# Side-chain changes in a nanobody against a Reichenbachiella ABC transporter ATPase

This site on the Reichenbachiella ABC transporter ATPase posed a problem of mixed chemistry: nonpolar side chains lay among charged, mostly acidic ones, across strands, helices and loops. A binder had to cover that surface while making up for the water it displaced. All structures and effects described here came from computation, with no experimental measurement.

Target sequence: MIVPFDQMPESARVWIYQANKSFEPQDLRLIQEEATQFLTGWAAHGAPLKSAFKVLHDKFLILSVDESLNQASGCSIDASVGLVRNLAQKLNVDFFDRTQVCFILQDEIFESPISELKTHIENGKIKKDTLTFNHLVPTIQELNASWIVPAQDSWIKRYF

Starting nanobody (VHH): QVQLQESGGGLVQPGGSLRLSCAASGFTVRSYLTYWVRQAPGEGREWVSVIRAGSDSTYYADSVKGRFTIARDNVKNTLYLLMDSLKSDDTAVYYCAALNVLAPRASDRAHWGQGTQVTVSS

Modelled complex:
Amino acid sequence: MIVPFDQMPESARVWIYQANKSFEPQDLRLIQEEATQFLTGWAAHGAPLKSAFKVLHDKFLILSVDESLNQASGCSIDASVGLVRNLAQKLNVDFFDRTQVCFILQDEIFESPISELKTHIENGKIKKDTLTFNHLVPTIQELNASWIVPAQDSWIKRYF
Amino acid sequence: QVQLQESGGGLVQPGGSLRLSCAASGFTVRSYLTYWVRQAPGEGREWVSVIRAGSDSTYYADSVKGRFTIARDNVKNTLYLLMDSLKSDDTAVYYCAALNVLAPRASDRAHWGQGTQVTVSS
Repeated sequence: MIVPFDQMPESARVWIYQANKSFEPQDLRLIQEEATQFLTGWAAHGAPLKSAFKVLHDKFLILSVDESLNQASGCSIDASVGLVRNLAQKLNVDFFDRTQVCFILQDEIFESPISELKTHIENGKIKKDTLTFNHLVPTIQELNASWIVPAQDSWIKRYF
Repeated sequence: QVQLQESGGGLVQPGGSLRLSCAASGFTVRSYLTYWVRQAPGEGREWVSVIRAGSDSTYYADSVKGRFTIARDNVKNTLYLLMDSLKSDDTAVYYCAALNVLAPRASDRAHWGQGTQVTVSS
């Protein structure tokens, strides 16, 4: 059972998928169609899951589920990853490359492989106060409050 | 529409204090990640301070820690930067900015003011 994202409670669980390119308008239309179709029928334990999706910054796909009445199962979560894999294939993007880190530099998203982070820090492109993303936030509440943080307050701090 | 307008800059002696204001219209400042950035002549922009949406958590660049304070007045819809113990190195144009953490499009991500000049000189 899909609902608009703004109707999800702050306690709703989230997953954040980072694409390795910025979405074009045609990509956004395909995401809208495929995610709507999947979430409309998304269920666990024989009952619908109250769910939503959102694209943020032309780069991140967010899935959300409200588990207050019906909790997601391992199988239902695996199915939602299947949606993301299907989108990855159709959009020709990768949502699962854990080696890519995003930063905000002067309103633009800068994406860097982990292997290059030390170089960017040494040449001053990335600093302790450079904004980055914590994709491990578990709920909409944390998405609003702590998804975007300074690098020194994230796992990246160990490179300074 | 959406607008940020800085004020409160000026000339001040070293050790002095200033309060910068950033009045917001067209959006609720509490709902955005809001921050100050500065740019000295011939240099890149330097991130100064941020206050998170909703949580009121604050962060500061090392260069200003203990001297500057960011604050938000939700009634006046205004962001402040209180600057104490000013040094010549603090001379810059100061910009306020608001980042929509939940922006759907890249073009809607951030809004900037026009800047206010701060000059610290004896």

Numbering is sequential along each chain and follows no antibody scheme. In the starting model, the binder's CDR3 ran along target His57 and Asp58, while binder Leu33, Leu99 and Val101 gathered around target Ile148. Each variant was built on the running best and compared with it.

## A103F

A103F ranked far worse than the starting design. In CDR3, Ala103 had formed a main-chain hydrogen bond with the backbone of target His57. The phenylalanine variant could not be placed reliably, suggesting little room for a ring where the backbones met.

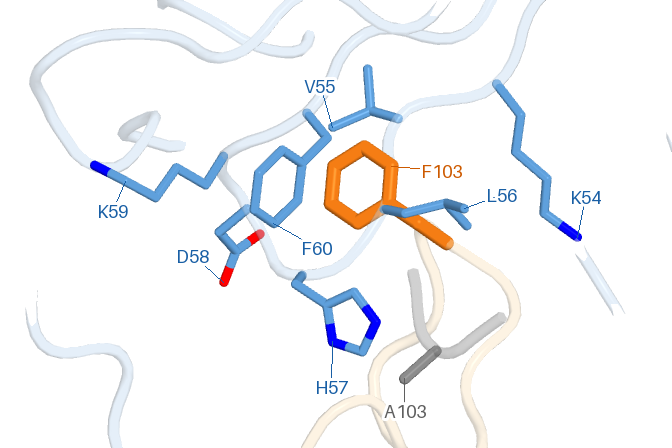
A103F laid onto the earlier pose, with the old side chain gray, the new one orange and target residues Lys54 to Phe60 blue. In every panel, a dashed line is a polar contact in that particular model; the text goes by what most predictions agree on, which may be fewer bonds.

## G54R

Predicted affinity rose with G54R, which became the running best. Gly54 in CDR2 had made no lasting contact, whereas arginine formed a salt bridge with target Glu10 and lay against Asn144, probably benefiting from both reach and charge. Elsewhere, binder Leu33 gained packing with target Leu131, binder Ala106 with target Asp58, and binder Tyr59 added a hydrogen bond to target Asp153.

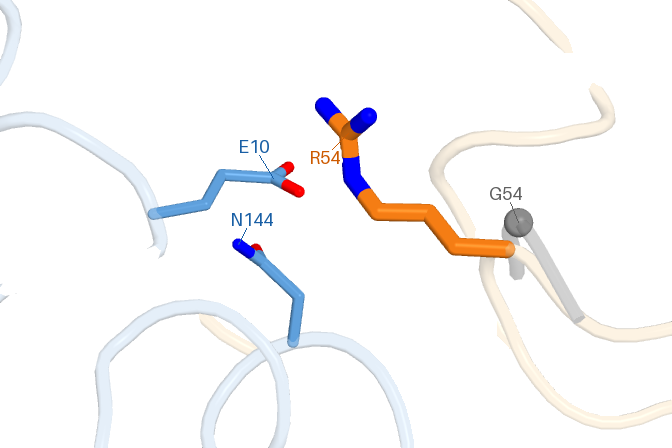
G54R with target Glu10 and Asn144.

## R105Y

The R105Y variant was expected to be a weaker binder than the running best. Tyrosine kept this CDR3 position against target Leu28 and Asp58, but its neutral ring could not replace arginine's salt bridge to Asp58. Neighbouring binder Ala106 also lost its packing there, and either loss may have contributed.

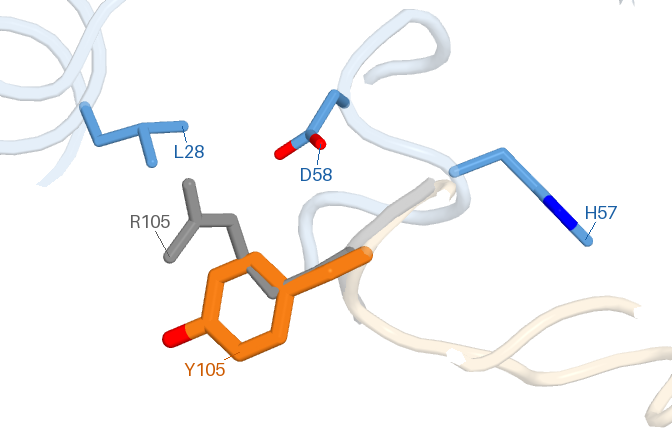
R105Y with target Leu28, His57 and Asp58.

## P104E

With P104E, predicted binding was far stronger, and the mutation was carried forward. Glutamate preserved this CDR3 position's backbone pairing with target His57 and Asp58, and added packing and a salt bridge with target Lys54. Matching that charge without disturbing the main chain likely explained the gain. Binder Arg52 and Tyr59 also settled against target Pro150 and Gln152, respectively.

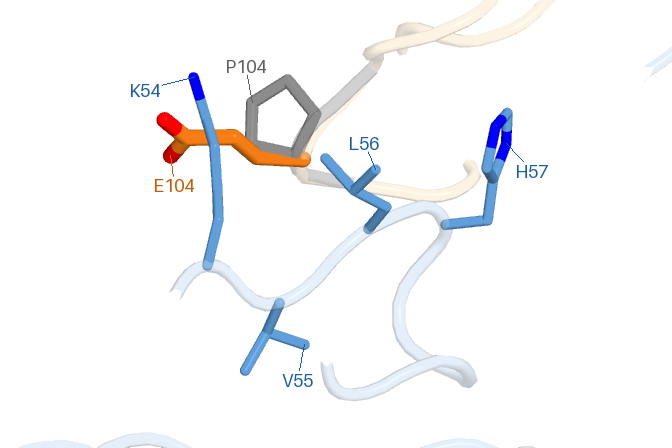
P104E with target Lys54, Val55, Leu56 and His57.

## A103W

A103W scored far below the running best, now G54R/P104E. No dependable binding geometry emerged. As with phenylalanine, a bulky ring probably obstructed the close approach of CDR3 to the backbone of target His57.

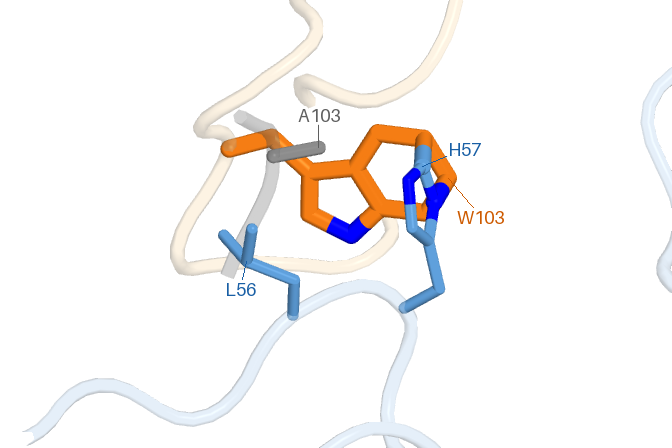
A103W with target Leu56 and His57.

## A103E

Predicted affinity fell sharply with A103E, and the binder's placement was again uncertain. Since a flexible acid fared as poorly as the aromatics, size seemed the common problem: all exceeded the methyl group that alanine carried beside target His57.

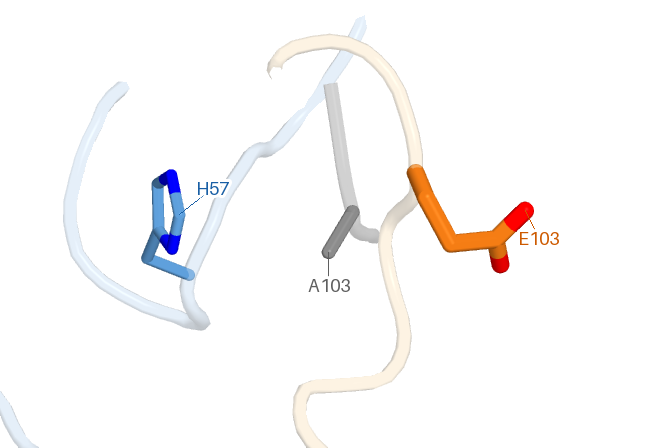
A103E with target His57.

## L102K

L102K was expected to be a much weaker binder. Leu102 in CDR3 had rested against target Leu56 and Leu143. Lysine kept Leu56 but traded Leu143 for packing and a hydrogen bond with Asn144, while binder Arg52 left target Pro150. The polar bond apparently could not repay the cost of putting a charge on a nonpolar patch.

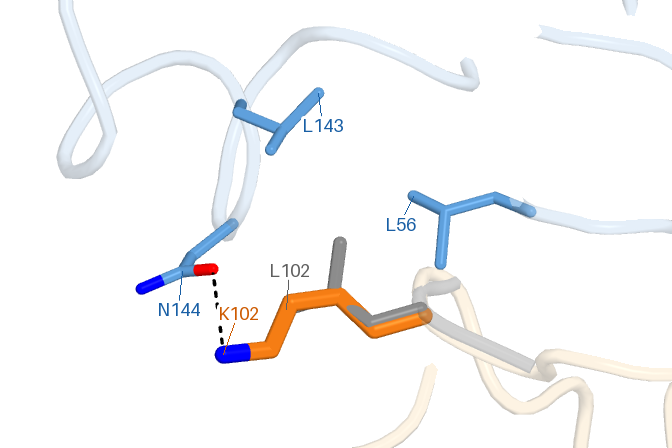
L102K with target Leu56, Leu143 and Asn144.

## S57K/A110V

S57K/A110V ranked better, and both mutations joined the running best. In CDR2, Ser57 had lacked a steady partner, whereas lysine formed a salt bridge with target Asp153. In CDR3, Val110 leaned on target Asp107 as alanine had. A salt bridge also appeared between binder framework Asp62 and target Lys128. Neither mutation was tried alone, so the credit could not be divided.

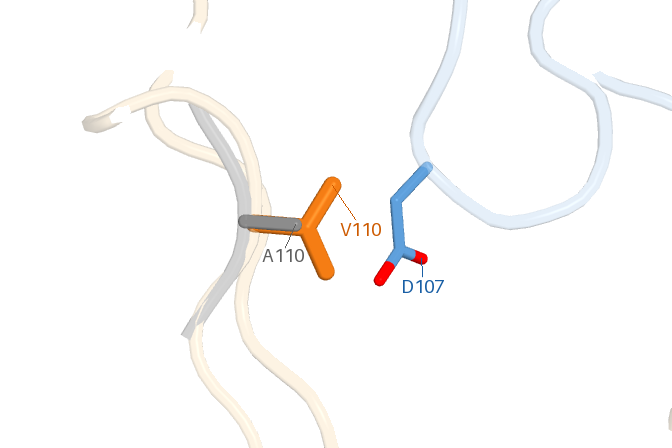
A110V with target Asp107.

## N100F/R109S

Predicted binding was far weaker for N100F/R109S, both in CDR3. Asn100 had only grazed target His57. Arg109 had lain against target His57, Ile104 and Ile109, hydrogen-bonded to His57 and the Asp107 backbone, and formed a salt bridge with Glu108. The variant gave no trustworthy complex. Serine's inability to span that network was a plausible cause, but so was the added phenyl ring.

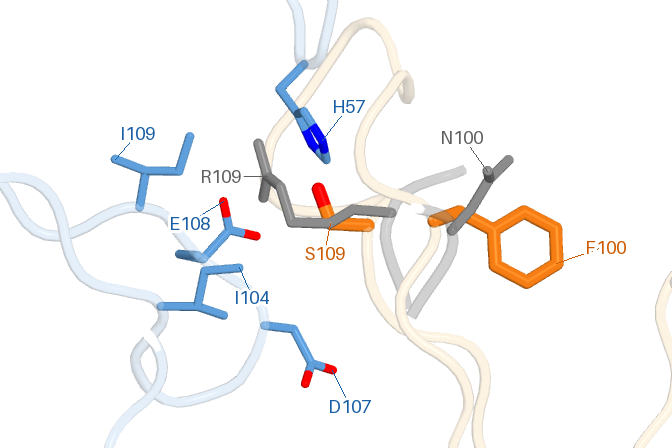
N100F/R109S laid onto the earlier pose, with target His57, Ile104, Asp107, Glu108 and Ile109.

## Y59I/R109Y

Y59I/R109Y ranked far worse than the running best. Tyr59 in CDR2 had covered target Pro150, Gln152 and Asp153 and hydrogen-bonded to Asp153. Isoleucine lacked its ring and hydroxyl, while tyrosine at binder position 109 lacked the charge that had matched target Glu108. With no reliable pose and both changes made together, neither could be singled out.

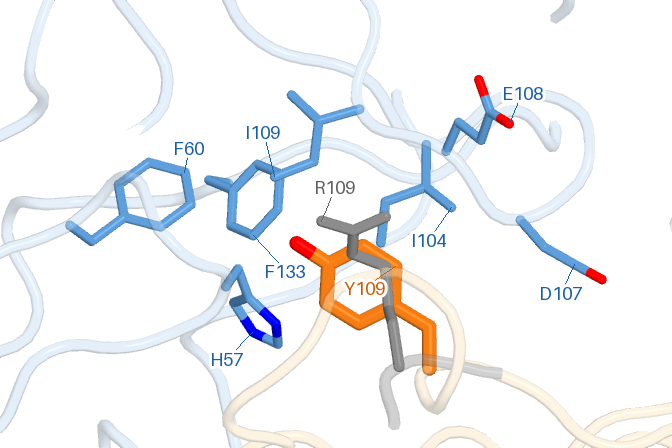
R109Y with target His57, Phe60, Ile104, Asp107, Glu108, Ile109 and Phe133.

## R54G

The reversion R54G lowered predicted affinity. Glycine gave up the salt bridge from CDR2 to target Glu10 and the packing against Asn144, supporting the inference that arginine still contributed after the later mutations.

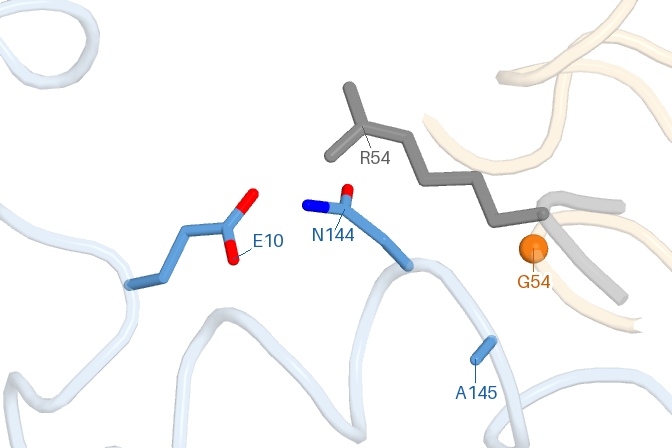
R54G with target Glu10, Asn144 and Ala145.

## R52V

R52V scored below the running best. Arg52 in CDR2 had hydrogen-bonded to target Ser146 and the Ala145 backbone, stretched across Val149 and Pro150, and paired with Asp153. Valine, short and nonpolar, merely brushed Ala145. Binder Arg54 also lost its salt bridge to target Glu10, suggesting that Arg52 helped position the loop.

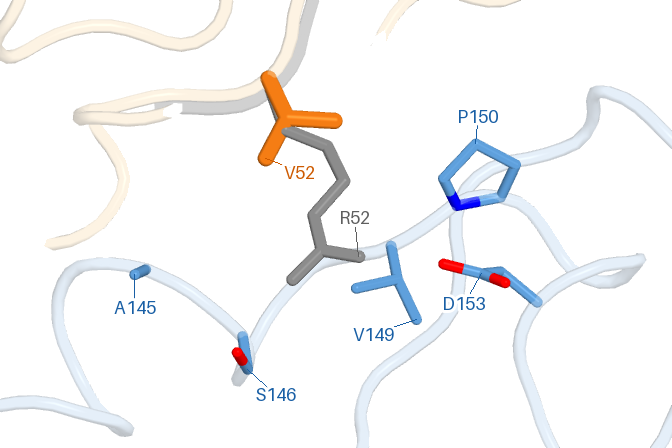
R52V with target Ala145, Ser146, Val149, Pro150 and Asp153.

## R105S

R105S left predicted binding about unchanged and was not kept. Serine made only glancing contact with target His57 and Asp58, so the salt bridge to Asp58 disappeared, as did the hydrogen bond from the binder's Ala106 backbone. The contacts did not explain this tolerance. It hinted that tyrosine's earlier penalty involved bulk more than lost charge, although the backgrounds differed.

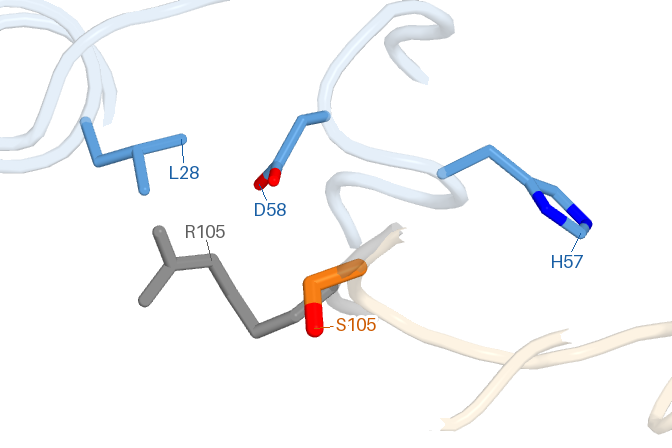
R105S with target Leu28, His57 and Asp58.

## R52V/V101L

For R52V/V101L, predicted affinity fell steeply. Val101 in CDR3 had touched target Ile148 and hydrogen-bonded through its backbone to target His57; the variant had no convincing docked arrangement. Because removing Arg52 alone had cost less, leucine probably added to the damage, perhaps by crowding the loop.

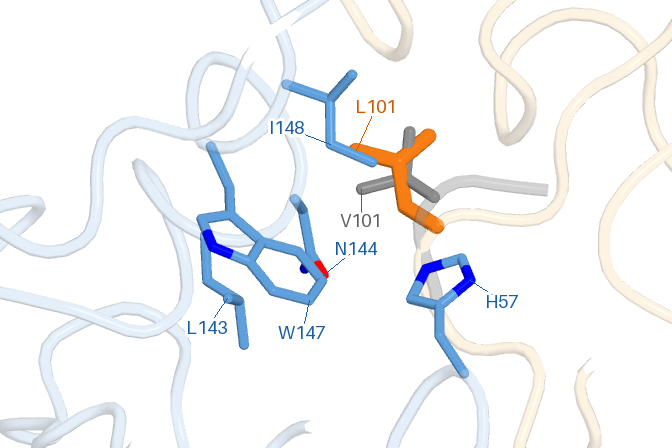
V101L with target His57, Leu143, Asn144, Trp147 and Ile148.

## L33F

Predicted binding was weaker with L33F. In CDR1, phenylalanine retained leucine's contacts with target Leu131 and Ile148 and also reached Pro150. However, binder Arg52 lost its packing with target Val149, and binder Leu99 with target Ile148. The larger ring seemed to gain contact at its neighbours' expense.

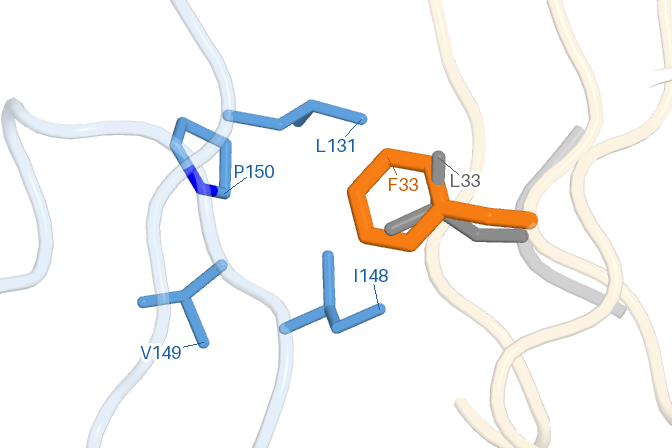
L33F with target Leu131, Ile148, Val149 and Pro150.

## G54R/S57K/P104E/A110V

The best design overall carried G54R/S57K/P104E/A110V. It ranked far better than the start, and its interface was modelled with confidence.

Final sequence: QVQLQESGGGLVQPGGSLRLSCAASGFTVRSYLTYWVRQAPGEGREWVSVIRARSDKTYYADSVKGRFTIARDNVKNTLYLLMDSLKSDDTAVYYCAALNVLAERASDRVHWGQGTQVTVSS

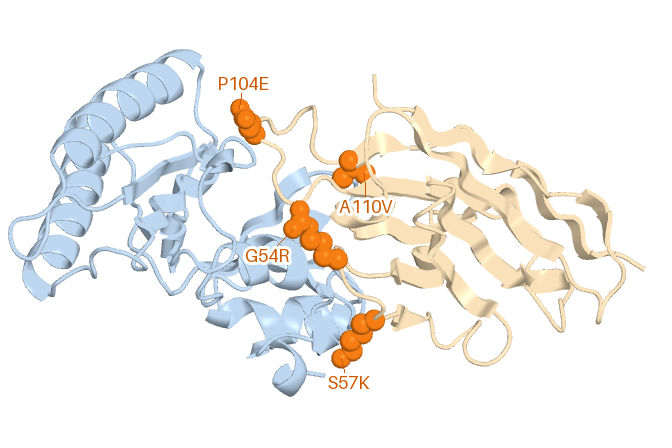
The final complex, with the target pale blue, the binder pale orange and the side chains that differ from the start as orange spheres.

## What the predictions favored

The predictions favored a CDR3 whose backbone paired with target His57 and Asp58, with a small alanine at binder position 103. Around it, they preferred fitted aliphatic side chains: binder Leu102 on target Leu56 and Leu143, and binder Leu33 and probably Val101 on target Ile148.

They also favored long charged side chains facing opposite charges: binder Glu104 at target Lys54, binder Arg54 at target Glu10, and binder Arg52 at target Asp153. The binder's Lys57, Tyr59, Arg109 and Val110 belonged to the preferred interface too, though their evidence came only from paired mutations.

The changes to avoid were larger residues at binder position 103, lysine at 102, shortening at 52 or 54, and aromatic rings at 33 or 105. Position 105 tolerated serine, so not every modelled salt bridge was needed for predicted affinity.